Q: The target is the putative ribosomal protein YlxQ from Clostridiaceae: MVDKFLQFMGLIKRAGKLLEGYNKCEEAIRRNRVHFVIMSQDVSKNTWEKFLNYNDKYKVPVVKTIYTGEEIGNAIGSSEIKVVGVTDKNMGKALMNLLKKNEKL

The starting binder is a nanobody: EVQLVESGGGLVQPGGSLTLSCAASGSFFDFLRFAWYRQAPGKKRELVAGITPGGKTIYMDSVKGRFTISRDNAKNSVYLQMNSLRAEDTAVYYCAARWMGTDRDYYWGQGTLVTVSS

Here is the predicted structure of the unmutated complex.
């Protein structure tokens, strides 16, 4: 069964609106060219904390998901990827809406 | 940076009602978790109520049934409806927010004073 979050991420990539990997996302954050940064469940603590600092500095939402880097990579036809960015605001909002139901206090 | 501005505080008699508002600036309001905290003089800041992006709510025991937290994503605003107010509810009330899917510190407003007195 295909996960809707992962399926939509694949669509975002095919639309040319997905940044793949740490370096591209970091560069895009500094240039204000990314609307959401999404991280795998298994992203390293150092990477997660660094992007949280960028969240504060650049006002870009950074979300850690339940999906492993392998699951994210497979969904977009690539190798394991632990950090992705969405460059389209509306597509990013739609992707994030798929996660809202599971948010806990 | 998310900026939060509270309003609606004031002086009210016991048993009265008051609505607090919290206006949030910035994009992506829909993906913020919000909470109201309060701090009475000489006491620690305490969680009063919280609301998730999906609308799930939580309340401290002493305010259940009297206070209601809500959000209006179209107006980028969060509310705290306070009914049946008591002297013990006297405090500075703070709006707080943080991004869903993180464990980072809250963004905080400056607070609004609520005084419940005869």
């Amino acid at each position: 069964m295909v996960d809707k979050f992962l399926q939509f991420m694949g669509l975002i990539k095919r639309a040319g609106k997905l940044l793949e990997g740490y370096n591209k996302c970091e560069e895009a954050i500094r240039r204000n060219r990314v609307h959401f940064v999404i991280m795998s469940q298994d992203v390293s603590k150092n990477t997660w904390e660094k992007f949280l600092n960028y969240n504060d500095k650049y006002k870009v939402p950074v979300v850690k998901t339940i999906y492993t880097g392998e699951e994210i990579g497979n969904a977009i036809g690539s190798s394991e990827i632990k950090v992705v960015g969405v460059t389209d605001k509306n597509m990013g909002k739609a992707l994030m809406n798929l996660l809202k139901k599971n948010e806990k206090l | 940076e998310v900026q939060l501005v509270e309003s609606g505080g004031g002086l009210v008699q016991p048993g009265g009602s008051l609505t607090l508002s919290c206006a949030a600036s910035g994009s992506f309001f829909d993906f913020l978790r919000f909470a109201w905290y309060r701090q009475a003089p000489g006491k620690k800041r305490e969680l009063v109520a919280g609301i998730t992006p999906g609308g799930k709510t939580i309340y401290m025991d002493s305010v259940k049934g009297r206070f209601t937290i809500s959000r209006d994503n179209a107006k980028n605003s969060v509310y705290l409806q306070m009914n049946s107010l008591r002297a013990e509810d006297t405090a500075v009330y703070y709006c707080a927010a943080r991004w869903m899917g993180t464990d980072r510190d809250y963004y905080w407003g400056q607070g609004t004073l609520v005084t419940v007195s005869s």

Where do they meet?

A: The structures and binding outcomes here are all computed, not measured. Numbering runs sequentially along each chain, with no antibody scheme.

In the binder's CDR1 loop, Phe28 and Phe31 lie against the target's Phe36, while Arg33 forms a salt bridge with its Glu103. CDR2 meets the target's Lys100, Glu103 and Leu105, at the end of the chain. CDR3 reaches the target helix bearing Leu52, Asn55 and Asp56, the strand at Lys64, and the helix bearing Met96.

Q: What does F31W do to the starting design?

A: It is predicted to weaken binding. The binder's Phe31 sits among the target's Phe36, Lys93, Met96, Asn97 and Lys100. Tryptophan may be too bulky there, but this design cannot be placed reliably, so its contacts are unknown.

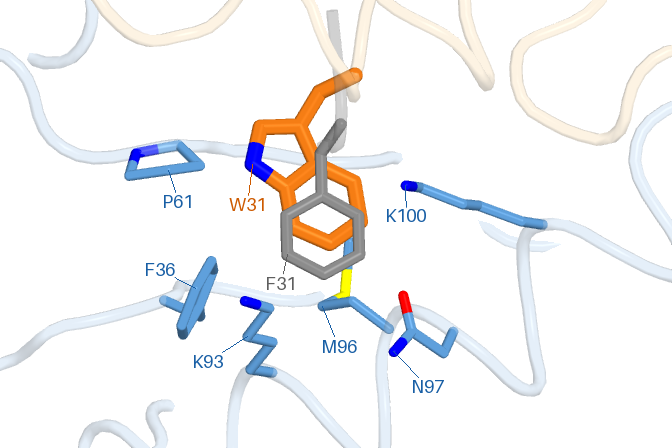
F31W, with the old side chain gray, the new one orange, and target residues including Phe36 and Met96 blue. In every panel, a dashed line is a polar contact in that particular model; the text counts only contacts that most of the models share.

Q: And F31D?

A: This is also a poorer predicted binder than the start, which remains the working design. Its placement is uncertain too. Aspartate plausibly suffers from bringing a charge to a partly nonpolar patch.

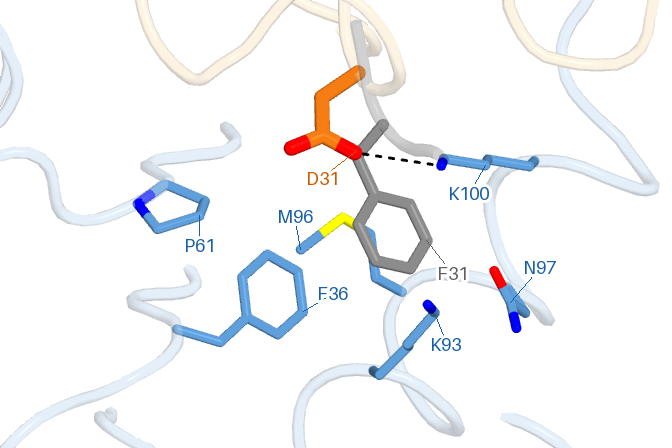
F31D beside the target's Phe36, Lys93, Met96 and Lys100.

Q: What about R33V/K56R?

A: The modelled interaction gets stronger, and this becomes the working design. The binder's Val33 still touches the target's Glu103 but gives up arginine's salt bridge to it and hydrogen bond to the Lys104 backbone. The binder's Arg98 takes over both. In CDR2, Arg56 only grazes the target's tail, much as lysine did. Valine may make room for Arg98, but neither edit can be credited alone.

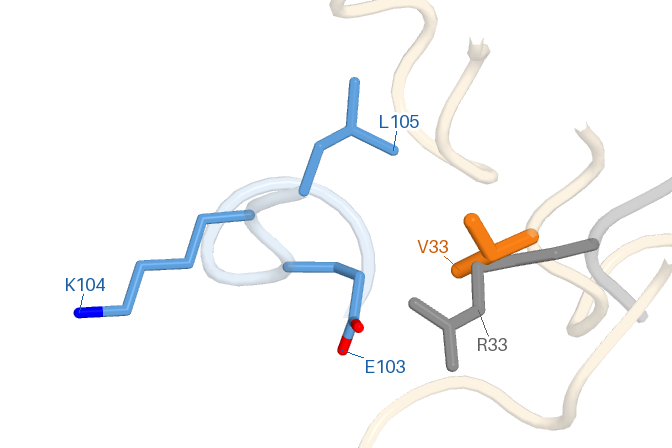
R33V with the target's Glu103, Lys104 and Leu105.

Q: How does M100L fare in CDR3?

A: It is expected to hurt badly and is dropped. The binder's Met100 rests against the target's Met96, Leu99, Lys100 and Glu103. No dependable arrangement emerges with leucine, whose branched shape may not fit where flexible methionine does.

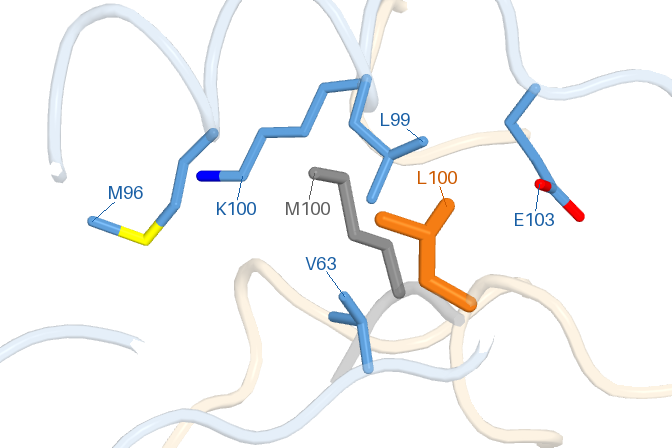
M100L among the target's Val63, Met96, Leu99, Lys100 and Glu103.

Q: And next door, G101A?

A: Predicted binding is about the same, so glycine stays. Both residues use their backbone to hydrogen-bond with the target's Glu103 and the backbone of Lys64. Alanine adds a contact with the target's Val63, to no evident benefit.

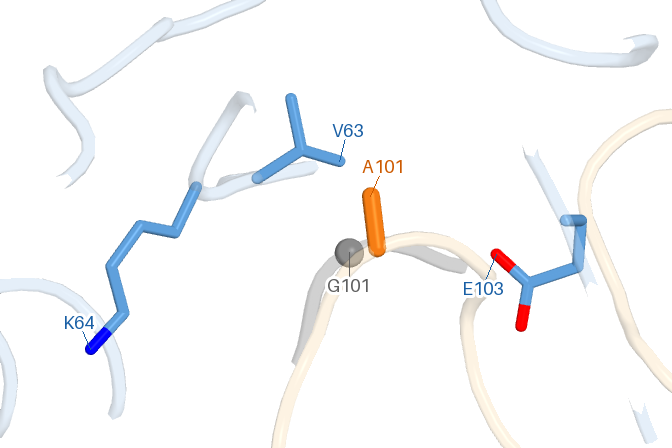
G101A near the target's Val63, Lys64 and Glu103.

Q: What happens with P53H in CDR2?

A: It makes a far poorer predicted binder. The binder's Pro53 leans on the target's Lys100 and Glu103, while the histidine design has no trustworthy placement. The compact proline ring may both shape the loop and suit a tight space.

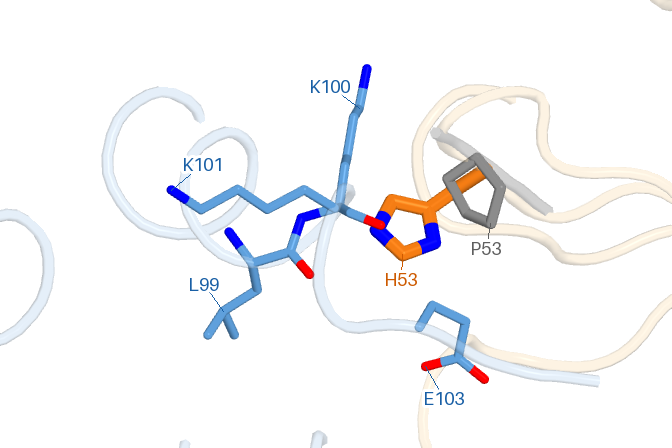
P53H laid onto the earlier design's pose, with the target's Leu99, Lys100, Lys101 and Glu103.

Q: And T52W?

A: The modelled interaction gets much weaker. The binder's Thr52 lies along the target's Glu103, Lys104 and Leu105. Tryptophan could crowd that tail, though the resulting complex is too uncertain to show it.

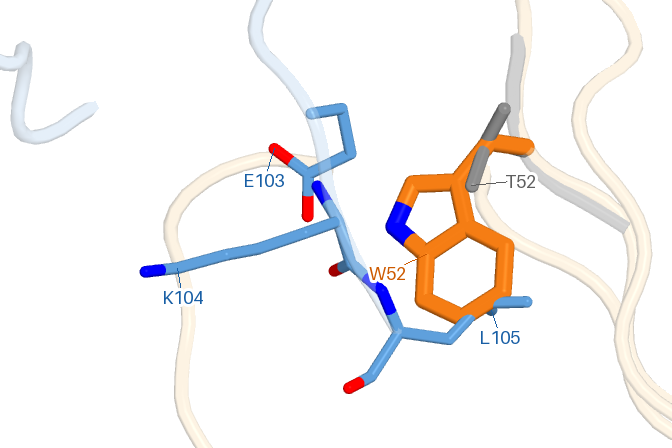
T52W laid onto the earlier design's pose, beside the target's Glu103, Lys104 and Leu105.

Q: What does G54A do?

A: It is predicted to strengthen binding and joins the working design. The binder's Gly54 hardly reaches the target's Lys100, whereas alanine settles against it. That small added surface, or a stiffer loop, may outweigh the lost contact between the binder's Phe28 and the target's Lys93.

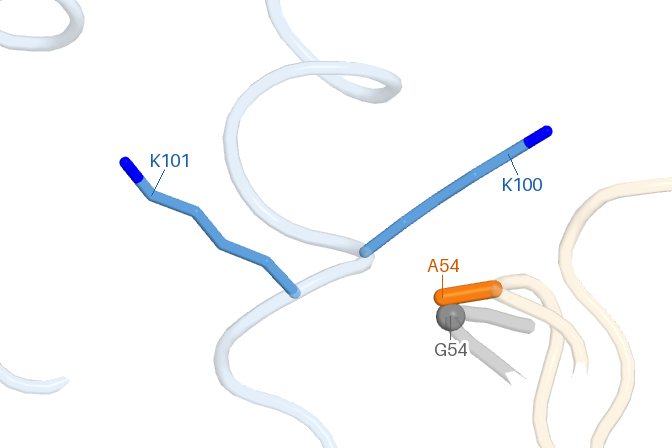
G54A with the target's Lys100 and Lys101.

Q: How about Y107H in CDR3?

A: The prediction hardly moves, and tyrosine is kept. The binder's Tyr107 hydrogen-bonds to the target's Asp56, while histidine finds no lasting partner. The bond from the binder's Trp99 to the target's Asn55 also goes, suggesting that neither bond matters much.

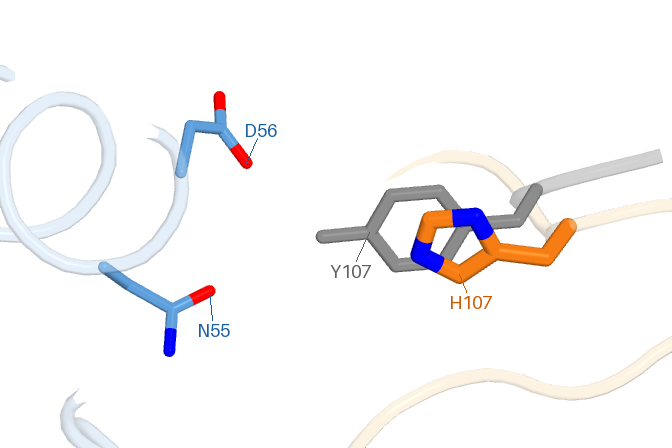
Y107H near the target's Asn55 and Asp56.

Q: Back in CDR1, what about F28V?

A: This edit is expected to hurt. The binder's Phe28 covers the target's Phe36, Pro61 and Lys89, but valine merely brushes Asn55, and the binder shifts. Its Phe31 gains the target's Pro61 and its Met100 gains Val63, while other contacts go, including Ala54's with the target's Lys100. Valine is probably too small to replace the ring.

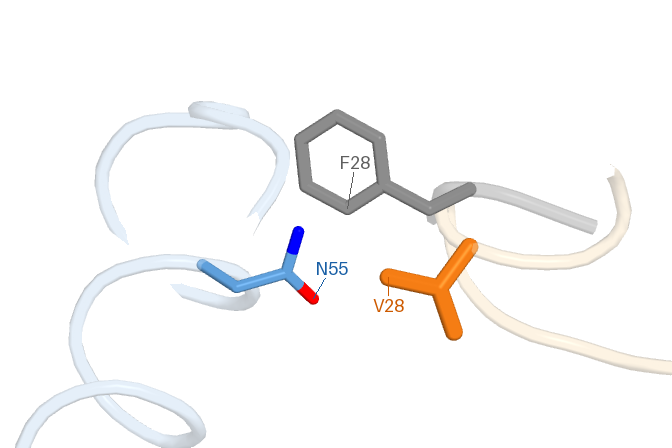
F28V with the target's Asn55, the old binder laid onto the new pose.

Q: What does F31W do in the current working design?

A: Predicted binding weakens again, this time with interpretable contacts. Tryptophan keeps the target's Phe36, Met96 and Lys100 but loses Lys93 and Asn97. The binder's Phe28 moves from the target's Phe36 to Asn55, and its Trp99 trades Asn55 for Trp48 and Leu52. The larger ring may fit this patch less well.

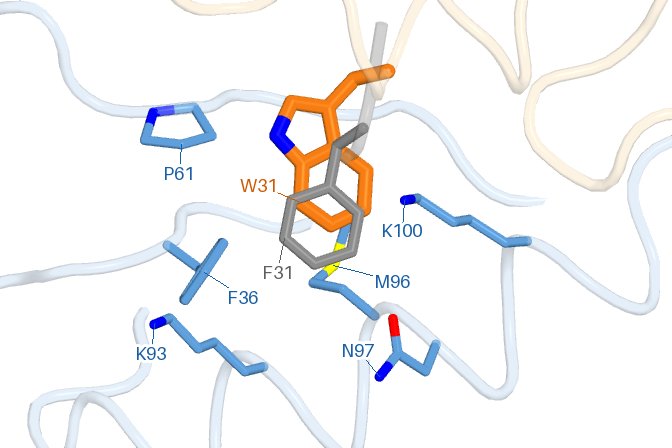
F31W among the target's Phe36, Lys93, Met96, Asn97 and Lys100.

Q: And W99P?

A: Modelled binding is essentially unchanged, so tryptophan stays. The binder's Trp99 hydrogen-bonds to the target's Asn55, whereas proline rests against Trp48. Gains and losses elsewhere may cancel: the binder's Phe31, for example, picks up the target's Pro61 and releases Asn97.

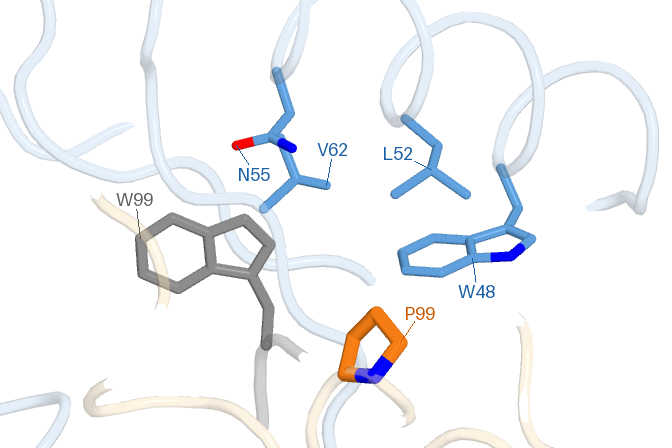
W99P with the target's Trp48, Leu52, Asn55 and Val62.

Q: What comes of F31L?

A: It gives a better predicted binder, the new working design. Leucine keeps the target's Met96 and exchanges phenylalanine's other partners for Pro61 and Val63, nonpolar neighbors that suit an aliphatic side chain. The binder's Phe28 leaves the target's Phe36 and gains Asn55 and Lys59, and its Ser27 hydrogen-bonds to that lysine. The binder's Ala54 loses the target's Lys100, and its Trp99 loses the Asn55 bond. Given the tryptophan and aspartate results, position 31 seems to prefer a medium-sized hydrophobic residue.

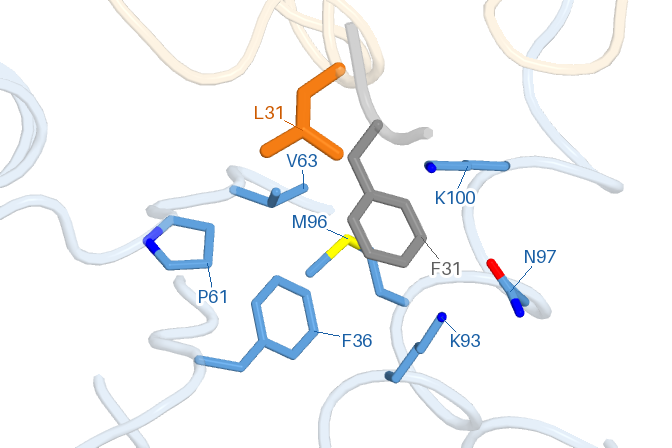
F31L with target residues including Phe36, Pro61, Val63 and Met96.

Q: With Leu31 in place, how does W99F fare?

A: It is predicted to weaken binding sharply. The binder's Trp99 now lies against both Trp48 and Leu52 on the target helix. Phenylalanine retains only Leu52, perhaps because its smaller ring cannot span the pair.

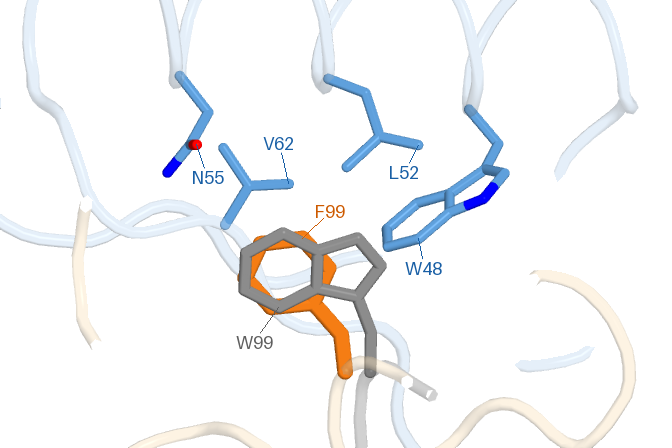
W99F beside the target's Trp48, Leu52, Asn55 and Val62.

Q: And D105P, further along CDR3?

A: The modelled interaction becomes far weaker. The binder's Asp105 hydrogen-bonds to the target's Trp48, and proline makes no consistent contact. The binder shifts, its Phe28 returning to the target's Phe36 and Lys89 and its Ser27 releasing Lys59. A new salt bridge from its Asp30 to the target's Lys93 does not compensate. The lost bond, proline's backbone constraint, or both could be responsible.

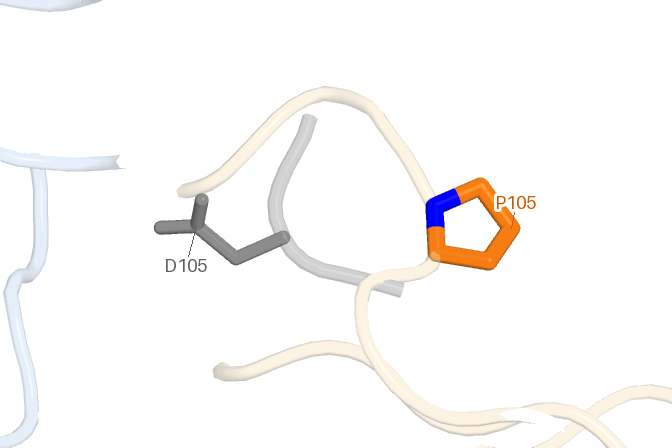
D105P, the old binder laid onto the new pose, with no target residue close enough to draw.

Q: What about F28T?

A: That design is a poorer predicted binder. The binder's Phe28 now stretches across the target's Asn55, Lys59, Val60 and Pro61. Threonine offers just a hydrogen bond to Asn55, and the binder's Ser27 loses its bond to Lys59. As with valine, a small side chain seems to cover too little surface.

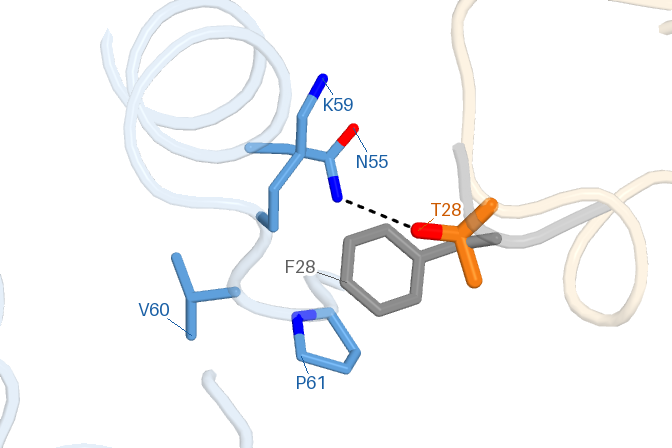
F28T with the target's Asn55, Lys59, Val60 and Pro61.

Q: And W99L?

A: It is expected to hurt greatly. Leucine gives up the target's Trp48 and Leu52 and only skims Val62. The binder's Ser27, Leu31 and Thr102 lose the target's Lys59, Pro61 and Trp48 respectively, and its Glu1 nears the target's similarly charged Asp56. Tryptophan's broad surface appears important in this arrangement; proline was tolerated only in an earlier design, with different contacts.

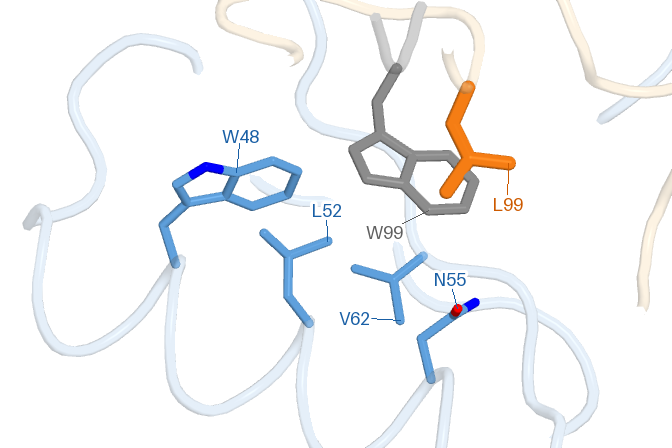
W99L near the target's Trp48, Leu52, Asn55 and Val62.

Q: Which design ranks highest overall?

A: The one carrying F31L/R33V/G54A/K56R, a far better predicted binder than the start, with a confidently modelled interface: EVQLVESGGGLVQPGGSLTLSCAASGSFFDLLVFAWYRQAPGKKRELVAGITPAGRTIYMDSVKGRFTISRDNAKNSVYLQMNSLRAEDTAVYYCAARWMGTDRDYYWGQGTLVTVSS

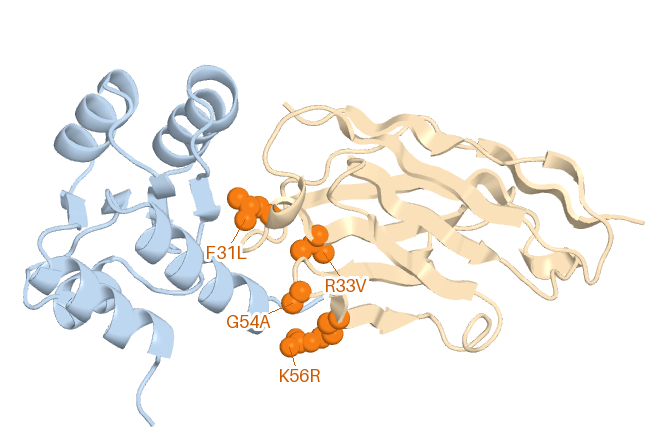
The whole final complex, target pale blue and binder pale orange, with side chains that differ from the start as orange spheres.

Q: So what does this target want from a binder?

A: The predictions favor nonpolar side chains sized to each patch. In CDR1, that means aromatic Phe28 across the target's Lys59 to Pro61 loop, and the smaller Leu31 against its Pro61, Val63 and Met96. In CDR3, they favor broad Trp99 over the target's Trp48 and Leu52, flexible Met100 beside its Val63 and Leu99, and Asp105 as a hydrogen-bond partner for its Trp48.

Near the target's tail, they favor compact binder residues at 52, 53 and 54, along with the Val33 and Arg56 pair. There the binder's Arg98 forms the salt bridge to the target's Glu103, and its Arg56 hydrogen-bonds to the target backbone.

In the binder, the predictions argue against bulky aromatics at 52 or 53, small residues at 28, tryptophan or aspartate at 31, leucine at 100, proline at 105 and, with Leu31 present, phenylalanine or leucine at 99.